# Reshaping a nanobody against a single-stranded DNA-binding protein

The starting design is a 122-residue nanobody that lays its CDR3 loop across the strands of a single-stranded DNA-binding protein from Lactobacillaceae.

Target sequence: MINIVALTGRLTKDIELRYTANGSAVSSFTLAVNRQFTNRNGDREADFINCVIWRKAAENLAKYTHKGSLIGLDGRVQTRTYENSEGKRMYITEIVVNNFSLLEPKPKGQGDPDVTDNDLPF

Starting nanobody: QVQLQESGGGSVQAGGSLTLSCAASGYISSDYAIGWFRQAPGKENEGVAAIYLRNGRTTYADSVKGRFTISRDNAKDTVYLRMNSLKPEDTAIYYCASVDPSFPGIPVVNYWGQGTQVTVSS

The two are predicted to dock like this:
């Protein structure tokens, strides 16, 4: 069935990587997504969307972003359930990220396309 | 911040027993569990046992049920793993870890200990 989400927003914190016991990277993070319109007071409200990202994509997100970074992402809505320590069933609705894109200018000092392989060994 | 320190590892003959300790310092939410993981040479990390901090509920890997017992001393913030009827295949580095139970079936770890070696000879 159709399940796709595309969002543009800002990270509310630096990405913190955690790892499964088998070494797969994971991060849960919140994306602040501004609403299309301002309210009557002139304020632009935001939606705070729970996201999870796995493996190499998680590592890349952590490597290339910081708190406040503007990103675009696509993924799917997923609910995961678990019983807490008291046996109560808990529900978490989140976006499982498939892809993301940085929407900010690259930091200065990254590779320069004017440099050829003959000029640098790496 | 949170530190987990394992102790009690060592060498033992098959059929013997060892007890591992995990001392926790710093605050760990009662919504988490403390677990033991192990990694044998050339193998992936394997979950061994866990105990919920709020109510003491325990879980065990099938490979250790009936032989290993996890317990907790609330007065000392210490978690124990009593390992009986040890086999050579139990040889591994054992790690204490804080586990996020909101990822059922995929053990996501918040904090790792440094590890303690357990060697079981034939």
């Amino acid at each position: 069935m159709i399940n796709i989400v595309a969002l543009t927003g800002r990270l509310t914190k630096d990405i913190e990587l955690r790892y499964t016991a088998n070494g797969s990277a994971v991060s849960s993070f919140t994306l602040a997504v501004n609403r299309q319109f301002t309210n009557r007071n002139g304020d632009r409200e935001a939606d705070f969307i729970n996201c999870v990202i796995w493996r190499k994509a998680a590592e890349n997100l952590a490597k290339y972003t910081h708190k406040g970074s503007l990103i675009g992402l696509d993924g799917r809505v997923q609910t995961r359930t678990y019983e807490n320590s008291e046996g109560k069933r808990m529900y978490i609705t989140e976006i499982v990220v498939n892809n993301f894109s940085l929407l900010e200018p690259k930091p200065k000092g990254q590779g320069d396309p004017d440099v050829t392989d003959n000029d640098l060994p790496f | 911040q949170v530190q987990l320190q394992e102790s009690g590892g060592g060498s033992v003959q098959a059929g013997g027993s060892l007890t591992l300790s995990c001392a926790a310092s710093g605050y760990i939410s009662s919504d988490y569990a403390i677990g033991w993981f192990r990694q044998a040479p050339g193998k992936e990390n394997e979950g061994v046992a866990a105990i919920y901090l709020r109510n003491g509920r325990t879980t065990y890997a099938d490979s250790v049920k009936g032989r290993f017992t996890i317990s907790r001393d609330n007065a000392k913030d210490t978690v124990y793993l009593r390992m009986n009827s040890l086999k050579p295949e139990d040889t591994a580095i054992y790690y204490c870890a804080s586990v996020d139970p909101s990822f059922p079936g995929i053990p996501v770890v918040n904090y790792w200990g440094q590890g303690t070696q357990v060697t079981v000879s034939s």

Numbering is sequential along each chain, with no antibody scheme. In CDR3, F103 and I106 rest against target W54, D100 and N110 engage target R18, and V109 pairs its backbone with that of target Y19. Framework residues F37, N45 and W112 gather around target A21, while CDR2 reaches target S85.

All structures and outcomes here are computed predictions, not laboratory measurements. Each candidate carries substitutions in the nanobody and is compared with its parent, the best design so far.

## S102L, F103H and I106L

S102 hydrogen-bonds to target R80 and touches target Y82, F103 lies against target W54 and R80, and I106 meets target T20 and W54. Do S102L, F103H and I106L give better affinity?

No, predicted affinity is poorer, and the parent stays. The candidate cannot be placed reliably on the target, so contacts cannot show which substitution is responsible.

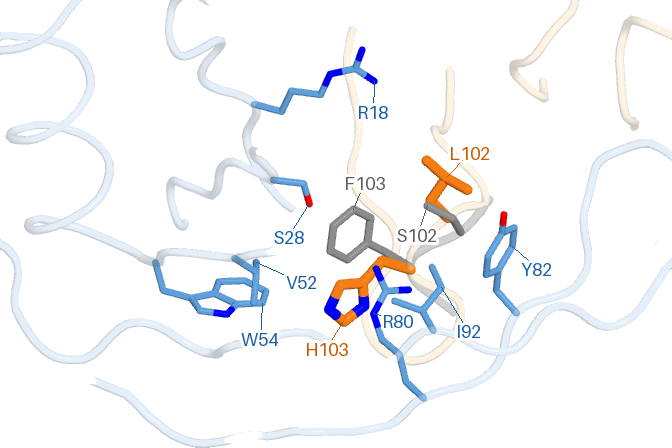
F103H and S102L near target W54, R80 and Y82, with old side chains gray, new ones orange and target residues blue. The close-ups each come from a single predicted structure, whose polar contacts are dashed; the text follows the consensus of the predictions, so the two can differ.

## P101F

P101 in CDR3 only grazes target Y82. Does P101F hurt binding?

No, it is predicted to be essentially neutral, and it is not kept. F101 finds no steady partner. Nearby, F103 gains contact with target R18 and S27 while S102 loses its backbone hydrogen bond to target R80, so gains and losses may cancel.

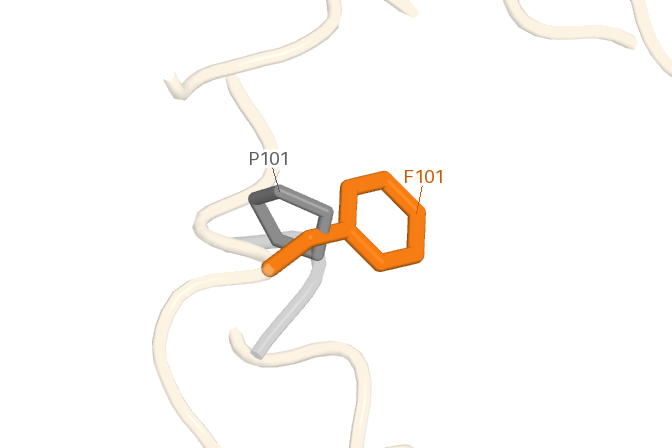
P101F, with the parent laid onto the new pose and no target residue close enough to draw.

## N110D

N110, late in CDR3, hydrogen-bonds to target R18. Is the N110D candidate a stronger binder?

Yes, it is predicted to be stronger, and it becomes the parent. D110 forms a salt bridge with the same arginine. Aspartate is about the size of asparagine, so it probably adds charge attraction while keeping a reach that already fits.

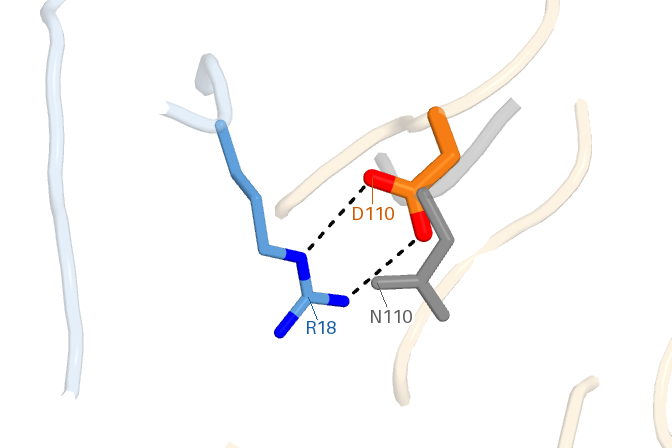
N110D beside target R18.

## S102G and F103L

S102 touches target Y82 and bonds through its backbone to target R80, while F103 covers target W54 and R80. Are S102G and F103L worth making?

Probably not: binding is predicted to fall, and both are dropped. G102 holds no lasting contact, and L103 moves to target V26 and S28. I106 also loses target T20, and V108 loses target V26. Glycine may loosen the loop, though its effect cannot be separated from leucine's.

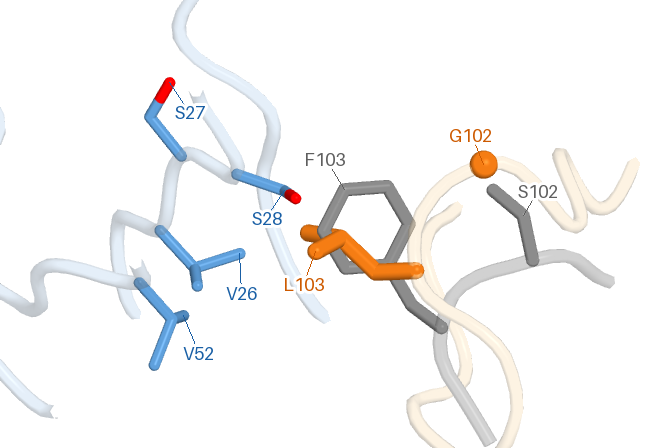
F103L and S102G near target V26, S27, S28 and V52, with the parent laid onto the new pose.

## Y52F and P104L

Y52 in CDR2 lies against target N84 and S85, and P104 in CDR3 against target Y82. Suppose Y52F and P104L are introduced: what happens to binding?

It is expected to weaken, so the parent stays. F52 retains only target S85. L104 leaves target Y82 to lean on target R80 and form a backbone hydrogen bond with it, while S102 and F103 lose contacts with that arginine. This rearrangement may cost more than it returns.

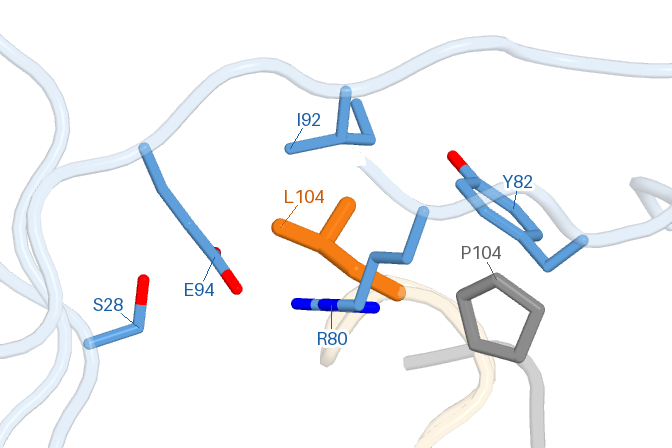
P104L near target S28, R80 and Y82, with the parent laid onto the new pose.

## D100G and F103I

D100 forms a salt bridge with target R18, and F103 still sits on target W54 and R80. What is the binding outcome of D100G with F103I?

A predicted improvement, and both are carried forward. G100 has no steady contact, but I103 settles against target R18, V26, S27 and S28. S102 trades target R80 and Y82 for a hydrogen bond to target R18, and the P104 backbone takes up target R80. Glycine may let the loop seat the branched, hydrophobic isoleucine on the strand, but neither substitution is tested alone.

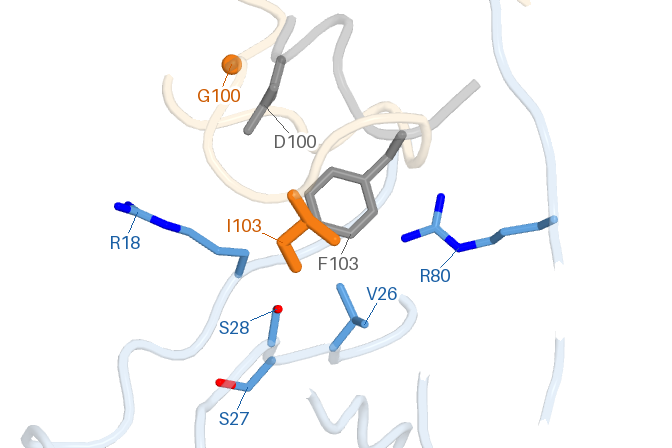
F103I and D100G near target R18, V26, S27 and S28, with the parent laid onto the new pose.

## R57H and D110E

R57 in CDR2 makes a salt bridge with target E83 and a hydrogen bond to the backbone of target N84, while D110 pairs with target R18. Do R57H and D110E improve on the parent's affinity?

No, computed affinity is poorer, and neither is kept. Both positions lose their steady contacts. Histidine is shorter than arginine and mostly uncharged, and glutamate carries its charge farther out than aspartate, so either mismatch could contribute.

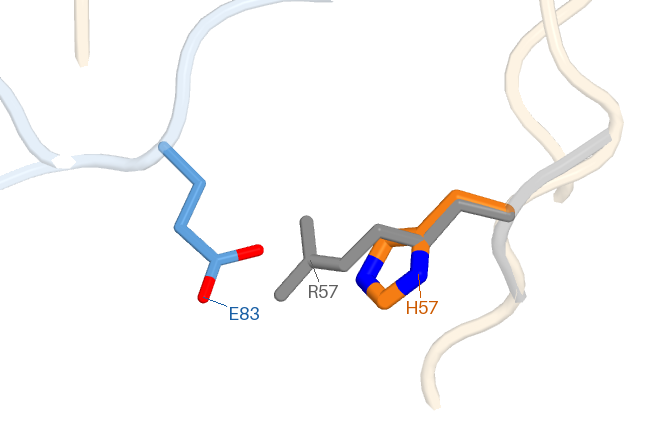
R57H beside target E83, with the parent laid onto the new pose.

## P101F beside G100

In the present parent, P101 has no regular contact with the target. Does P101F harm binding here?

No, it is predicted to help, and it joins the parent. F101 has no regular contact either, so the contacts do not explain the gain. Removing proline's constraint may matter more next to G100, which would fit the earlier neutral result next to D100.

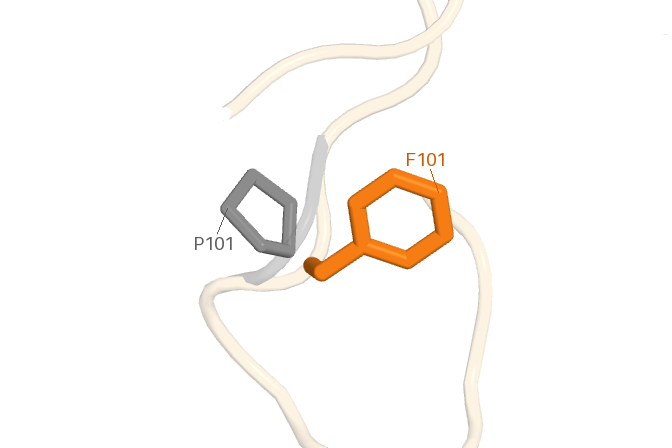
P101F, with no target residue near enough to draw.

## P104L, I106V and P107M

P104 touches target Y82 and I92 and bonds through its backbone to target R80. I106 rests on target W54 and R80, and P107 brushes target T20. Do P104L, I106V and P107M make a stronger binder?

No, the candidate is predicted to be far weaker and is set aside. No dependable binding pose emerges. Replacing two prolines at once may cost CDR3 its shape, but there are no contacts to confirm this.

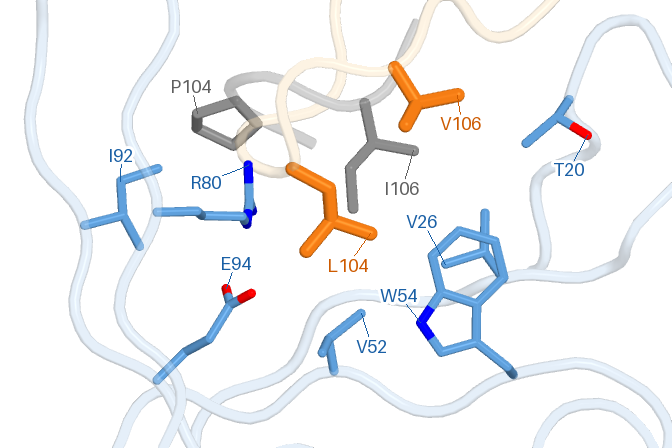
P104L and I106V near target W54, R80 and I92, with the candidate laid onto the parent's pose.

## I103F and I106V

I103 spans target R18, V26, S27 and S28, and I106 leans on target W54 and R80. Is it worth pairing I103F with I106V?

Probably not: binding is predicted to fall sharply, and the parent stays. F103 touches target V26, S28 and V52, while the shorter V106 hardly reaches target W54 and R80. With proline still at 104, the loop may be unable to seat this pair well. A regained salt bridge between D110 and target R18 does not compensate.

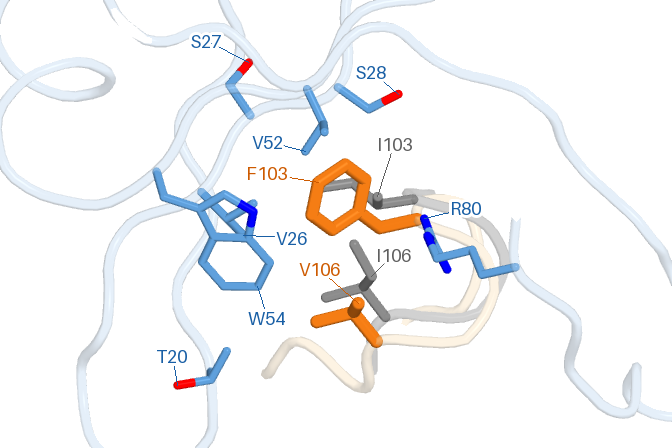
I103F and I106V near target V26, S28, V52, W54 and R80.

## R57H, I103N and P104Y

R57 pairs with target E83 and touches target E86. I103 covers target R18 and V26 through S28, and P104 meets target R80, Y82 and I92. If R57H, I103N and P104Y go in together, what happens to binding?

It is expected to weaken greatly, and none is kept. H57 loses the salt bridge, and N103 holds only target S28, hydrogen-bonding to its backbone. Y104 keeps the backbone bond to target R80 and adds hydrogen bonds to target T30 and N50, and D110 regains target R18. These polar gains may not repay the lost CDR2 charge pair and hydrophobic coverage.

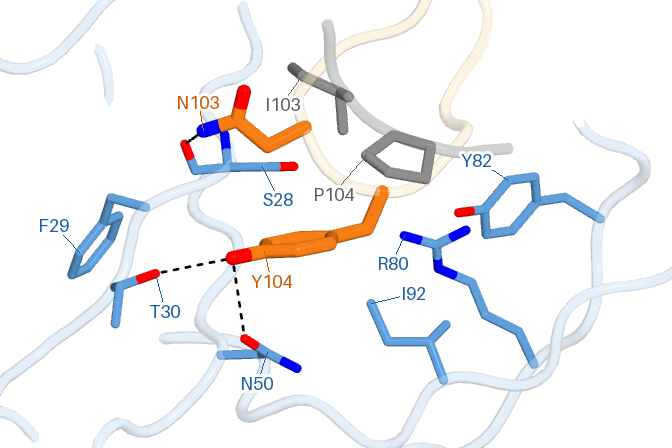
P104Y and I103N near target S28, T30, N50, R80 and I92.

## Y52W and R57T

In CDR2, Y52 rests on target S85, while R57 engages target E83 and E86. How does binding respond to Y52W and R57T?

With a predicted reduction, so the parent stays. Neither new residue keeps a steady contact. Threonine cannot supply arginine's charge or reach, which fits the losses in candidates carrying R57H, although the bulky tryptophan may share the responsibility.

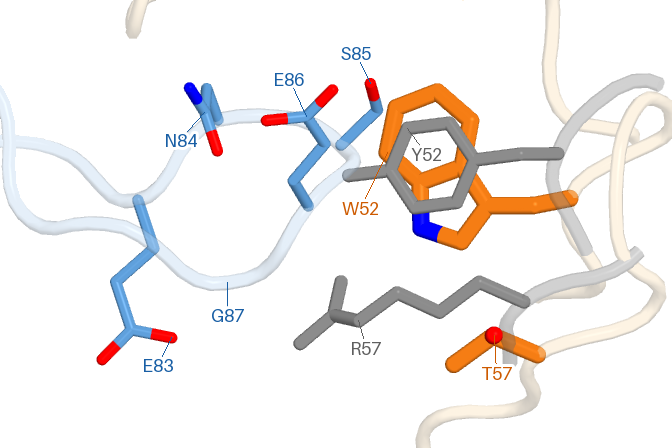
R57T and Y52W beside target E83 through G87.

## I103F, P104L and I106V

I103 lies on target R18 and V26 through S28, P104 meets target R80, Y82 and I92, and I106 touches target W54 and R80. Do I103F, P104L and I106V give better affinity than the parent has?

Yes, predicted affinity is better, and all three are carried forward. F103 now lies against target S28 and F29, and V106 against target V26. L104 reaches target S28 and N50 while keeping the backbone bond to target R80. The F101 backbone bonds to target R18, S102 moves its hydrogen bond to target S28, and R54 meets target E86.

Only P104L separates this candidate from the much poorer I103F and I106V pair, so leucine makes the difference in this setting, perhaps by letting the loop resettle. Earlier candidates containing P104L lose ground, which suggests that its value depends on its neighbours.

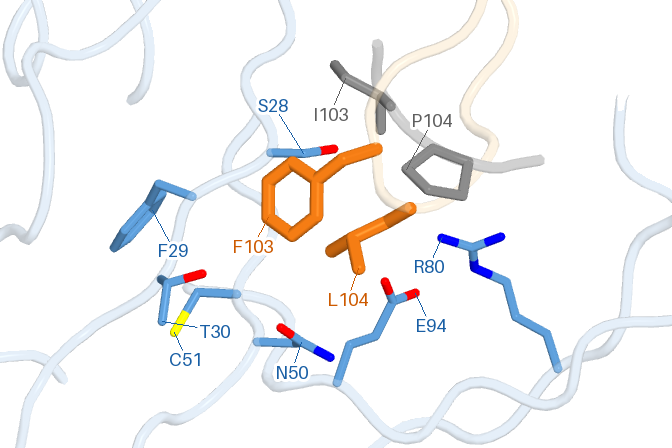
P104L and I103F near target S28, F29, N50 and R80.

## Y52F

Y52 still sits against target S85. Does Y52F alone hurt binding?

No, the prediction is essentially neutral, and the parent stays. F52 only skims target S85, and R57 loses its hydrogen bond to the backbone of target N84. The tyrosine hydroxyl appears to contribute little here.

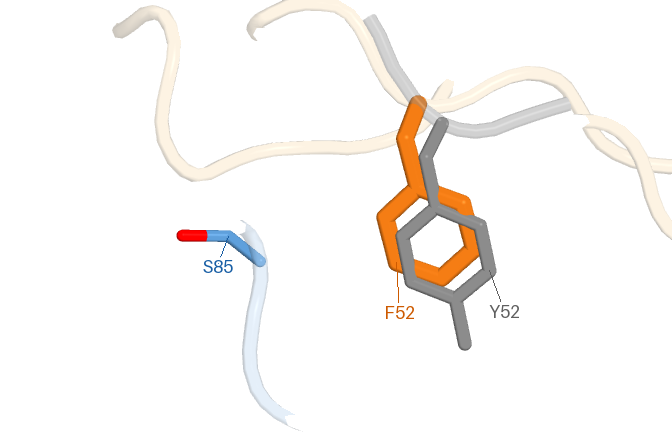
Y52F beside target S85.

## L104W

L104 fits against target S28 and N50, its backbone bonded to target R80. Is the L104W candidate a stronger binder?

No, it is predicted to be far weaker, and leucine remains. The candidate has no reliable placement on the target. The large, rigid indole may not fit where leucine does, though no contacts are available to show it.

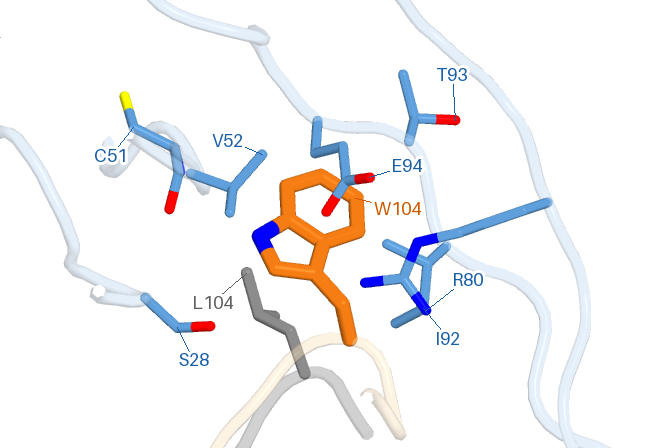
L104W near target S28, R80, I92 and E94, with the candidate laid onto the parent's pose.

## Y52F and R54K

In CDR2, Y52 touches target S85 and R54 lies against target E86. Are Y52F and R54K worthwhile?

Not for binding: no change is expected, and the parent stays. F52 keeps target S85, and K54 forms a salt bridge with target E86. A charge pair on this loop may gain little once competition from water is counted.

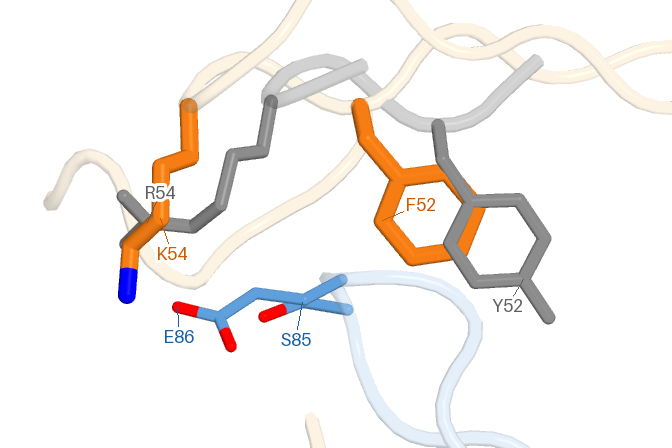
R54K and Y52F beside target S85 and E86.

## The resulting design

The best design overall carries D100G, P101F, P104L, I106V and N110D, with position 103 back at its original phenylalanine. It is predicted to bind far better than the starting design, and its interface is modelled with confidence.

Final nanobody: QVQLQESGGGSVQAGGSLTLSCAASGYISSDYAIGWFRQAPGKENEGVAAIYLRNGRTTYADSVKGRFTISRDNAKDTVYLRMNSLKPEDTAIYYCASVGFSFLGVPVVDYWGQGTQVTVSS

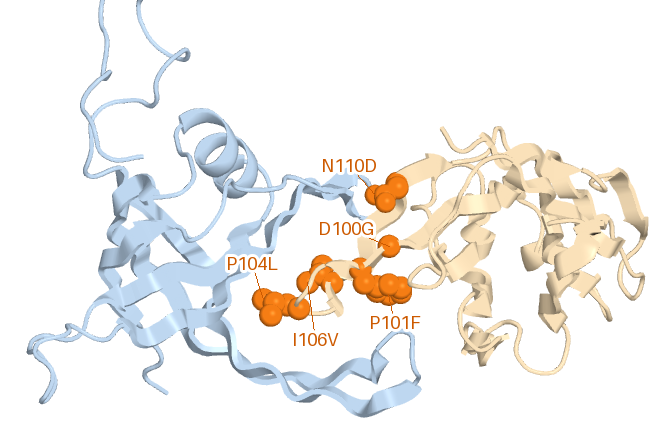
The whole final complex, with the target pale blue, the nanobody pale orange and side chains that differ from the start as orange spheres.

## What this target wants from a binder

The predictions favor a CDR3 that lays hydrophobic side chains across target V26, S28, F29 and N50. Nanobody F103, L104 and V106 do this as a set, in a loop that also carries G100 and F101. Backbone hydrogen bonds from F101, L104 and V109 tie that loop to target R18, R80 and Y19, while framework F37, N45 and W112 hold target A21.

They also favor charges with suitable reach: aspartate at 110 for target R18 and, on less direct evidence, arginine at 57 for target E83. Nanobody position 52 accepts tyrosine or phenylalanine, and 54 accepts arginine or lysine.

They disfavor tryptophan at nanobody position 104, and F103 with V106 while 104 remains proline. Polar residues at 103, tyrosine at 104, shorter residues at 57, tryptophan at 52, glutamate at 110 and replacements for S102 or P107 also deserve caution, though each appears only alongside other substitutions. Above all, the predictions favor choosing CDR3 residues together, since the same substitution can fare differently in a different loop.